Antibody Fv designs against a Fulvivirgaceae YhcH/YjgK/YiaL family protein

This site on a YhcH/YjgK/YiaL family protein from Fulvivirgaceae posed a problem of mixed chemistry. Its helices and loops put acidic and basic side chains close to small nonpolar patches, so an antibody had to accommodate both charges on one surface. All structures and binding outcomes here were computed predictions, not experimental measurements.

Target sequence: MITGNLRDIDYYRSVIPYTAEISAFVQRNELPAVGEWLQISDSLRVIRLQDYNRTSDLLETHRKNYDLHVTLKGVDVMRSCQGFDRTTQTMNYDADKDYALYAGVPDAVTKLHANEFAFILPHEPHRNEFGEEGTEKLVFKILV

Starting Fv: VH: QVQLQESGAEVMKPGASVKISCKATGYFFTTILFEWMKQRPGGGLEYIGEILTNGYYTYYNEKFKGKATFTADTSSNTAYMQLSSLTSEDSAVYYCARPQLNNEYWGQGTTLTVSS VL: DIELTQSPATLSVTPGDSVSLSCRASQSVSNYLHWYQQKSHEPPRLLIKYASTLMSGIPSRFSGSGSGTDFTLSINSVETEDFGMYFCGQRSFRLVTFGGGTKLEIK

Predicted structure:
């Protein structure tokens, strides 16, 4: 996963798709309601999340989408694992929801403060650990 | 504190072109989204379009395509709007603006007078 | 395109009066409707965002209400500094649109 400050997201334009559209969207600051998906373009959609916590110890992966997580308020805490050899798949891939689940011990903790982002490749095992009370984030789904 | 400074008033002849600038200071982002607005005397506001200063995002209101052209300079956080083929209908105050959830910032306005 | 229709075009009032300004959208904009004040020879100033959220530093005599297509800006006990133009604006689509404005003037 690639982490950075949203201030500098344009430096990542060769690696992160649609950084100009994402930067313009965030700077325009017309956010969807919490829990509501917004389609920005054919390849880009976003959801706003608030007061979320870990619901399981399982790691998830995607196949159709990159994830870009952007913390709006508070601190978003994530765990991840780079090695599939340390995980066991516990669920067949769900193509409608674009995810699969894995059991395993995460290798890393990532803390994302306000205006920080994490870019997650489709096959990267990851999960949300928790957000502090009042924590908000955007999750952009970017078609591969 | 965020501030937007526009270029000074212009008096132009019909058929000429003019370039209006907007410089931002006090910004968080290294590349900046600017919006452009037109206001004729006694009239309402019209949205012209927007530009991200890195050159990878622009949007034009269809009404202003061919009339307005946006450029920008990331190193100076300056946006430019060129208006071409000027007519008396282009006489207005032109604002640059920055949308921001806690504060929306507007430049002071650039008065353009097109007279024969 | 979303059209915003403001009414009335002009309100003539005495300081101390209470007034309501209307903005109607041609289709639903949810609560993505904002109110601006513009005094003579000045740029617009944002008063209210998202239909009802008062901006910091704006007097509490200003309030906003509505959602969907019908929105109201209210000024309780107008002061001499409140005279000027008032615009509604929306950003729910890529295209930003503004209402034609309501002029609040001294009677």
């Amino acid at each position: 996963m690639i982490t950075g400050n949203l201030r500098d997201i344009d430096y990542y334009r060769s690696v992160i798709p649609y950084t100009a559209e994402i930067s313009a969207f965030v700077q325009r600051n017309e956010l969807p309601a919490v829990g509501e998906w917004l389609q920005i373009s054919d390849s880009l959609r976003v959801i706003r999340l608030q007061d979320y916590n870990r619901t399981s110890d399982l790691l998830e992966t995607h196949r159709k989408n990159y994830d870009l997580h952007v913390t709006l308020k508070g601190v978003d805490v994530m765990r991840s694992c780079q090695g599939f050899d340390r995980t066991t798949q516990t669920m067949n891939y769900d193509a409608d929801k674009d995810y699969a689940l894995y059991a395993g011990v995460p290798d890393a903790v990532t803390k994302l403060h306000a205006n920080e982002f994490a870019f997650i490749l489709p096959h990267e095992p990851h999960r949300n650990e928790f957000g502090e009370e009042g924590t908000e984030k955007l999750v952009f789904k970017i078609l591969v | 504190q965020v501030q937007l400074q526009e270029s000074g008033a212009e008096v132009m002849k019909p058929g000429a072109s003019v370039k209006i600038s907007c410089k931002a200071t006090g910004y968080f982002f290294t590349t900046i989204l600017f919006e452009w607005m037109k206001q004729r005397p006694g009239g309402g506001l019209e949205y012209i379009g927007e530009i991200l200063t890195n050159g990878y995002y622009t949007y034009y209101n269809e009404k202003f395509k061919g009339k307005a052209t946006f450029t920008a300079d990331t190193s100076s956080n300056t946006a430019y709007m060129q208006l071409s083929s000027l007519t008396s209908e282009d006489s207005a105050v032109y604002y640059c603006a920055r949308p921001q959830l806690n504060n929306e910032y507007w430049g002071q306005g650039t008065t353009l007078t097109v007279s024969s | 395109d979303i059209e915003l229709t403001q009414s009335p075009a002009t309100l003539s009032v005495t300081p101390g009066d209470s007034v309501s300004l209307s903005c109607r959208a041609s289709q639903s904009v949810s609560n993505y409707l904002h109110w601006y004040q513009q005094k003579s020879h000045e740029p617009p100033r944002l008063l209210i965002k998202y239909a009802s959220t008062l901006m910091s530093g704006i007097p509490s005599r200003f309030s906003g209400s509505g959602s969907g297509t019908d929105f109201t800006l209210s000024i309780n006990s107008v002061e001499t500094e409140d005279f000027g133009m008032y615009f509604c604006g929306q950003r729910s689509f890529r295209l930003v649109t503004f209402g034609g404005g309501t002029k609040l003037e001294i009677k």

Residues are numbered sequentially along each chain, without an antibody numbering scheme. Binder residues are marked VH or VL, and unmarked residues are the target's.

Design 1. VH T31V/T58S was applied to the starting Fv. VH T31 had packed against D10 and hydrogen-bonded to Q27 through its backbone, while VH T58 had no lasting target contact. The calculation favored the pair, which became the current lead. VH V31 kept both contacts, suggesting that the hydroxyl was dispensable, and VH S58 stayed off the target. VL R91 gained a salt bridge to E30 and VL Y32 met L31, although VH N54 lost its hydrogen bond to D10. Neither mutation could be credited alone.

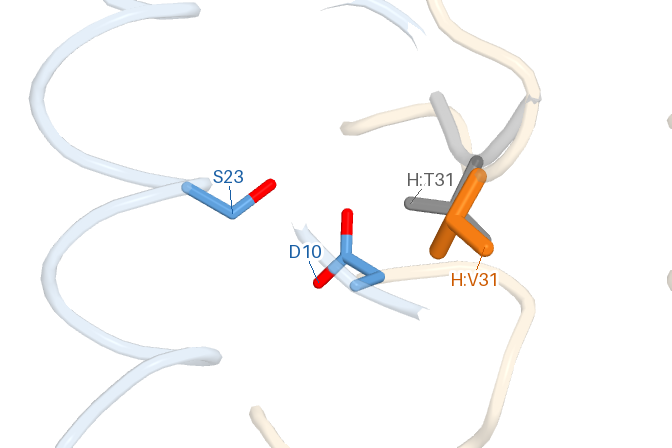
VH T31V near target D10 and S23, with the old side chain gray, the new one orange and target residues blue. Each close-up shows one of several predicted models, with close polar atoms joined by dashes; the text follows the consensus of the predictions, so the two can differ.

Design 2. VH T30G/V31F altered adjacent CDR-H1 positions. VH T30 had hydrogen-bonded to the R7 backbone and to D8, and VH V31 had rested on D10. By the model, this design was far less likely to bind, and it was dropped. No reliable binding geometry emerged. Glycine may have loosened the loop, or phenylalanine may have crowded it.

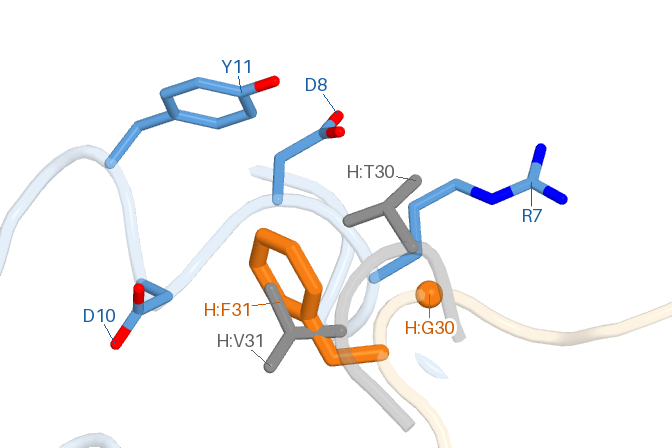
VH T30G/V31F with target R7, D8, D10 and Y11.

Design 3. In VH F28Q/E50R, the mutations replaced a ring lying against R7 and N115 and an acid salt-bridged to R28. The calculation strongly disfavored them, so the lead stood. The Fv could not be placed with confidence. An arginine facing R28 would be expected to repel it, though losing the ring could also have mattered.

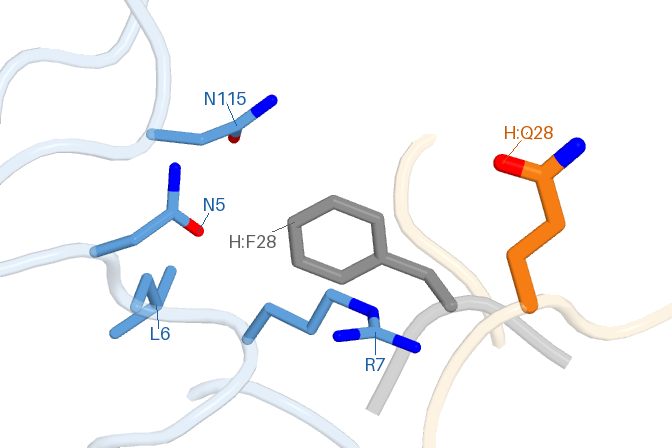
VH F28Q, laid onto the earlier design's pose, with target N5, L6, R7 and N115.

Design 4. VH Y57Q was combined with VL K49N. The tyrosine had covered A24 and hydrogen-bonded to R28, while the framework lysine had only grazed N29 and E30. The model rated this design less likely to bind, and it was set aside. VH Q57 packed on A20 and A24 without the R28 bond, VL N49 made no steady contact, and VH Y56 lost its bond to R13. These polar losses may explain the decline.

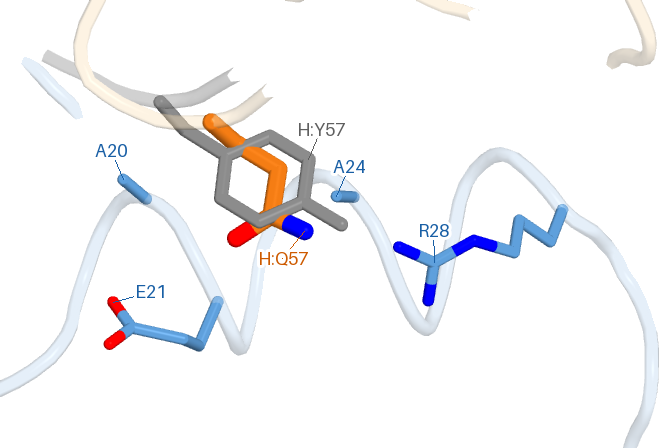
VH Y57Q beside target A20, E21, A24 and R28.

Design 5. VH T30W/L33M changed the threonine bonded to R7 and D8 and the leucine lying on A24 and Q27. Both were discarded after the calculation strongly disfavored the design. Its placement on the target was uncertain. Tryptophan was plausibly too bulky for so close a backbone approach, but its effect was not isolated.

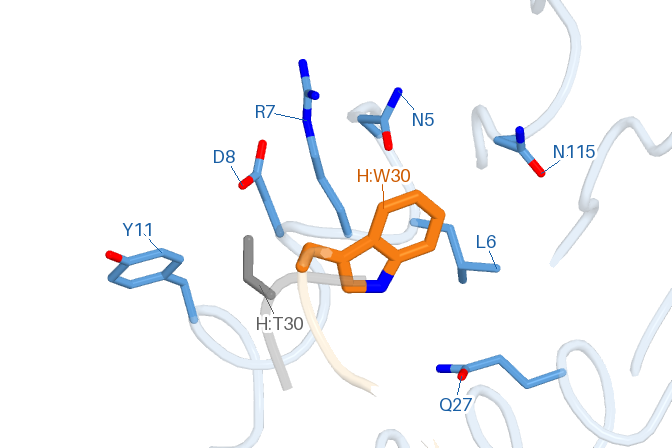
VH T30W among target N5, L6, R7, D8, Y11, Q27 and N115.

Design 6. VH L52H/Y57I replaced the CDR-H2 residues covering A20 and A24, the tyrosine also bonding to R28. Binding became much less likely in the model, and the lead was unchanged. No dependable complex was predicted. Histidine may have suited the alanine patch poorly, and isoleucine had no polar group to offer R28.

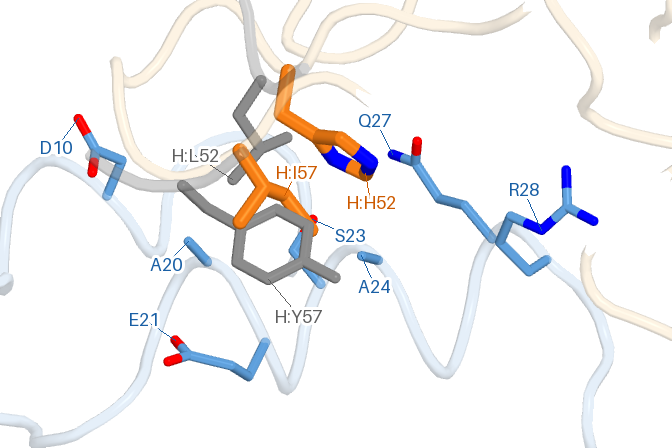
VH L52H/Y57I with target D10, A20, E21, S23, A24, Q27 and R28.

Design 7. VH F28T/Y56R exchanged two aromatics, one against R7 and N115, the other packed on and hydrogen-bonded to R13. The pair was heavily disfavored by the calculation and was not kept. VH T28 only brushed R7, and VH F29 and VH T30 lost their packing on L6 and R7, respectively. VH R56 put a positive charge beside R13. Weaker CDR-H1 packing and repulsion probably both contributed.

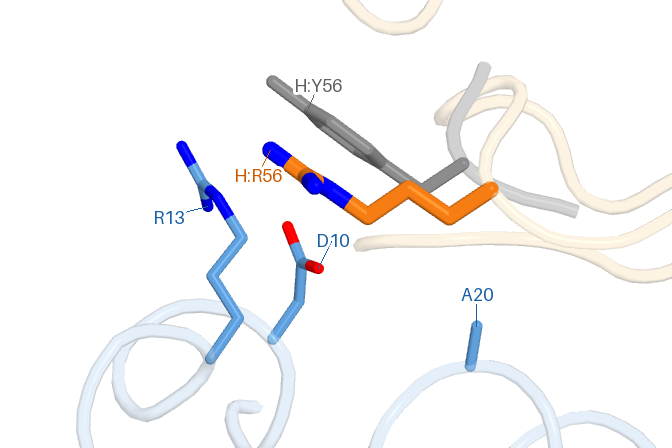
VH Y56R near target D10, R13 and A20.

Design 8. VH F29Y/I32L modified a ring packed against L6, V26 and Q27 and a residue that scarcely reached Q27. The model found this design more likely to bind, making it the current lead. VH Y29 kept L6 and Q27 but not V26, and VH L32 remained peripheral. In CDR-H3, VH P99 gained packing on Q27 and VH N102 bonded to N29, but VH E104 came near the like-charged E30. The contacts did not clearly explain the gain.

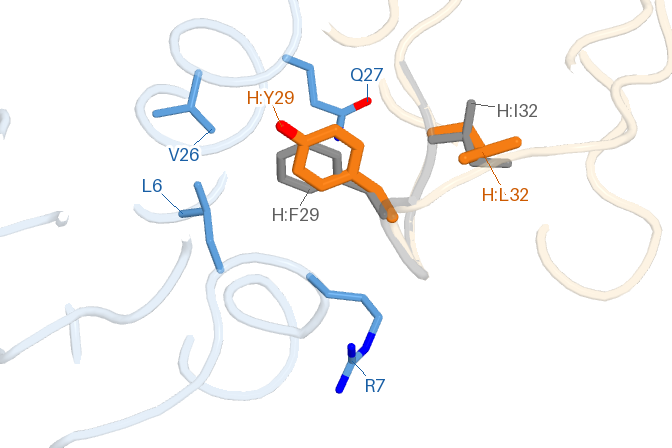
VH F29Y/I32L with target L6, R7, V26 and Q27.

Design 9. VH P99K was paired with VL F93T. The proline had lain against Q27 and R28, and the phenylalanine had no regular target partner. Favored by the calculation, this design took over as the current lead. VH K99 packed on R28, hydrogen-bonded to its backbone and formed a salt bridge with E30, while VH E104 no longer sat near that acid. VL T93 stayed clear of the target. Better charge pairing was the likely reason, though lysine was never tried alone.

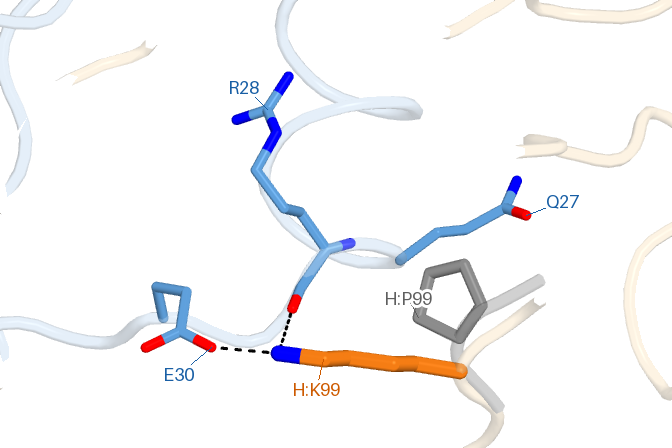
VH P99K beside target Q27, R28 and E30.

Design 10. VH Y56D/N102G replaced the tyrosine on R13 and an asparagine by then only skimming N29. The calculation showed no clear preference, so the lead was retained. VH D56 lost the R13 contacts and sat near the acidic D10, VH G102 remained marginal, and VH L101 lost its backbone bond to N29. Why these changes cost so little was unclear.

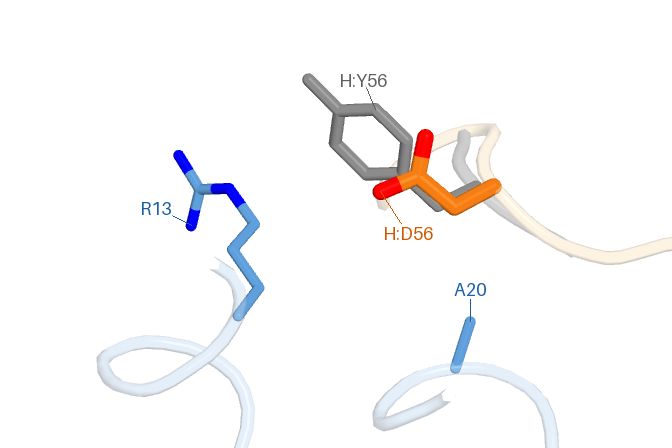
VH Y56D with target R13 and A20.

Design 11. VH L33V accompanied VL Y32D. The leucine had spanned A24, Q27 and R28, while the tyrosine had packed on E30 and bonded to the L31 backbone. This design was far less likely to bind, by the model, and went no further. It had no well-defined predicted pose. Aspartate may have repelled E30, and valine may have been too short to cover the helix.

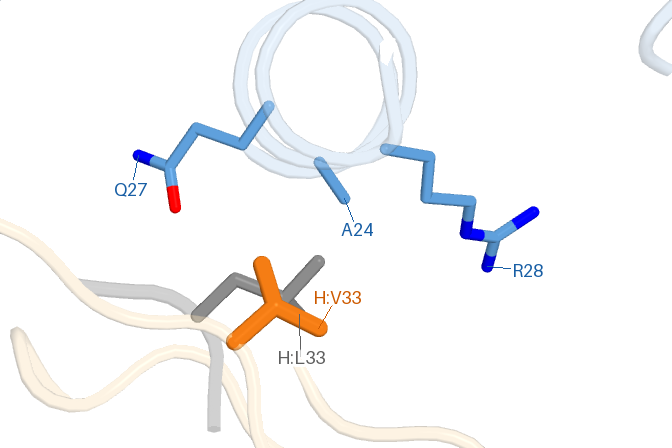
VH L33V against target A24, Q27 and R28.

Design 12. VH Y57G/R98Y substituted the tyrosine that covered A20 and A24 and bonded to R28, along with an arginine hydrogen-bonded to Q27. The calculation disfavored the pair by a wide margin, leaving the lead in place. VH G57 lost contact with the target, VH Y98 hardly reached Q27, and VH Y56 let go of R13. New hydrogen bonds to N29 and L31 apparently could not compensate.

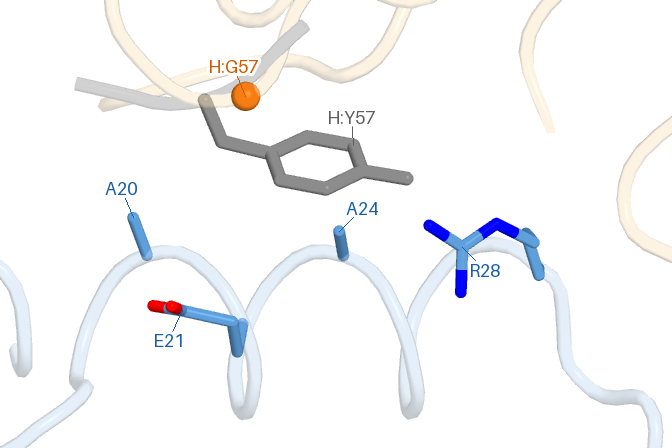
VH Y57G with target A20, E21, A24 and R28.

Design 13. VH L33M was joined by VL R91D. The leucine had lain on A24, Q27 and R28, and the arginine had been salt-bridged to E30. The model judged binding much less likely, and neither mutation was adopted. VH M33 reproduced the leucine's contacts, whereas VL D91 set a negative charge against E30 and VH K99 lost its bond to the R28 backbone. Charge reversal was the more probable cause.

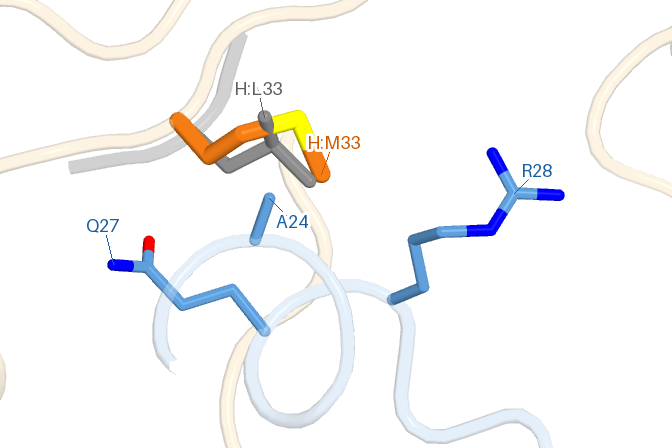
VH L33M beside target A24, Q27 and R28.

Design 14. VH T30E/Y56I changed the residues hydrogen-bonded to the R7 backbone and to R13. The design was disfavored by the calculation and was not carried forward. VH E30 kept the backbone-to-backbone bond but lost threonine's additional bond to R7 and brought its charge near D8. VH I56 packed on R13 and A20 without a hydrogen bond. Since design 10 tolerated losing VH Y56, the glutamate was the likelier liability.

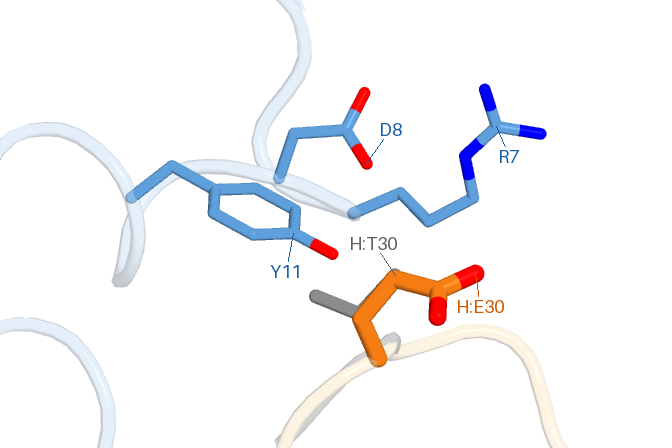
VH T30E near target R7, D8 and Y11.

Design 9 was the best overall, carrying VH F29Y/T31V/I32L/T58S/P99K and VL F93T. By the model it was far more likely to bind than the starting Fv, and its interface was confidently predicted, although VL R94 lay near the like-charged R28.

Final Fv: VH: QVQLQESGAEVMKPGASVKISCKATGYFYTVLLFEWMKQRPGGGLEYIGEILTNGYYSYYNEKFKGKATFTADTSSNTAYMQLSSLTSEDSAVYYCARKQLNNEYWGQGTTLTVSS VL: DIELTQSPATLSVTPGDSVSLSCRASQSVSNYLHWYQQKSHEPPRLLIKYASTLMSGIPSRFSGSGSGTDFTLSINSVETEDFGMYFCGQRSTRLVTFGGGTKLEIK

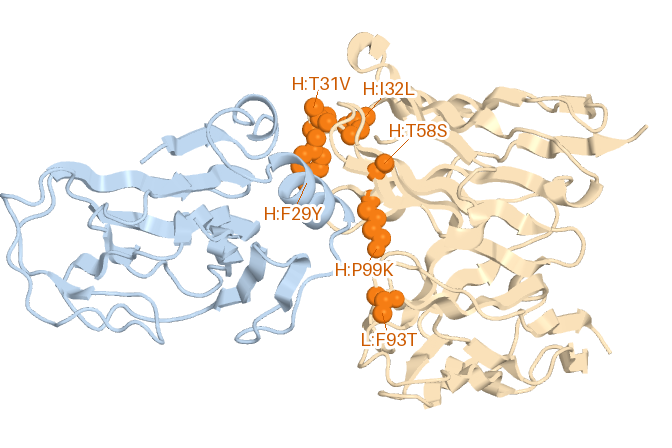
The whole final complex, with the target pale blue, the binder pale orange and side chains that differ from the start as orange spheres.

Because mutations came in pairs, the preferences at single positions remain inferences. Around L6 and R7, the predictions favor aromatics at VH 28 and VH 29 and a small hydrogen-bonding threonine at VH 30, followed by a compact valine at VH 31 against D10. Along the helix from A20 to R28, they favor nonpolar cover from VH L33 and VH L52, a tyrosine at VH 57 that both packs and bonds, and a hydrogen-bond donor such as VH R98 for Q27. Charges are best matched, with VH E50 facing R28, and VH K99 and VL R91 facing E30, supported by VL Y32. VH 56 appears more tolerant. The predictions argue against glycine or great bulk at VH 30, loss of the rings at VH 28 or VH 57, acids beside D8 or E30, and bases at VH 50 or VH 56, which face target arginines.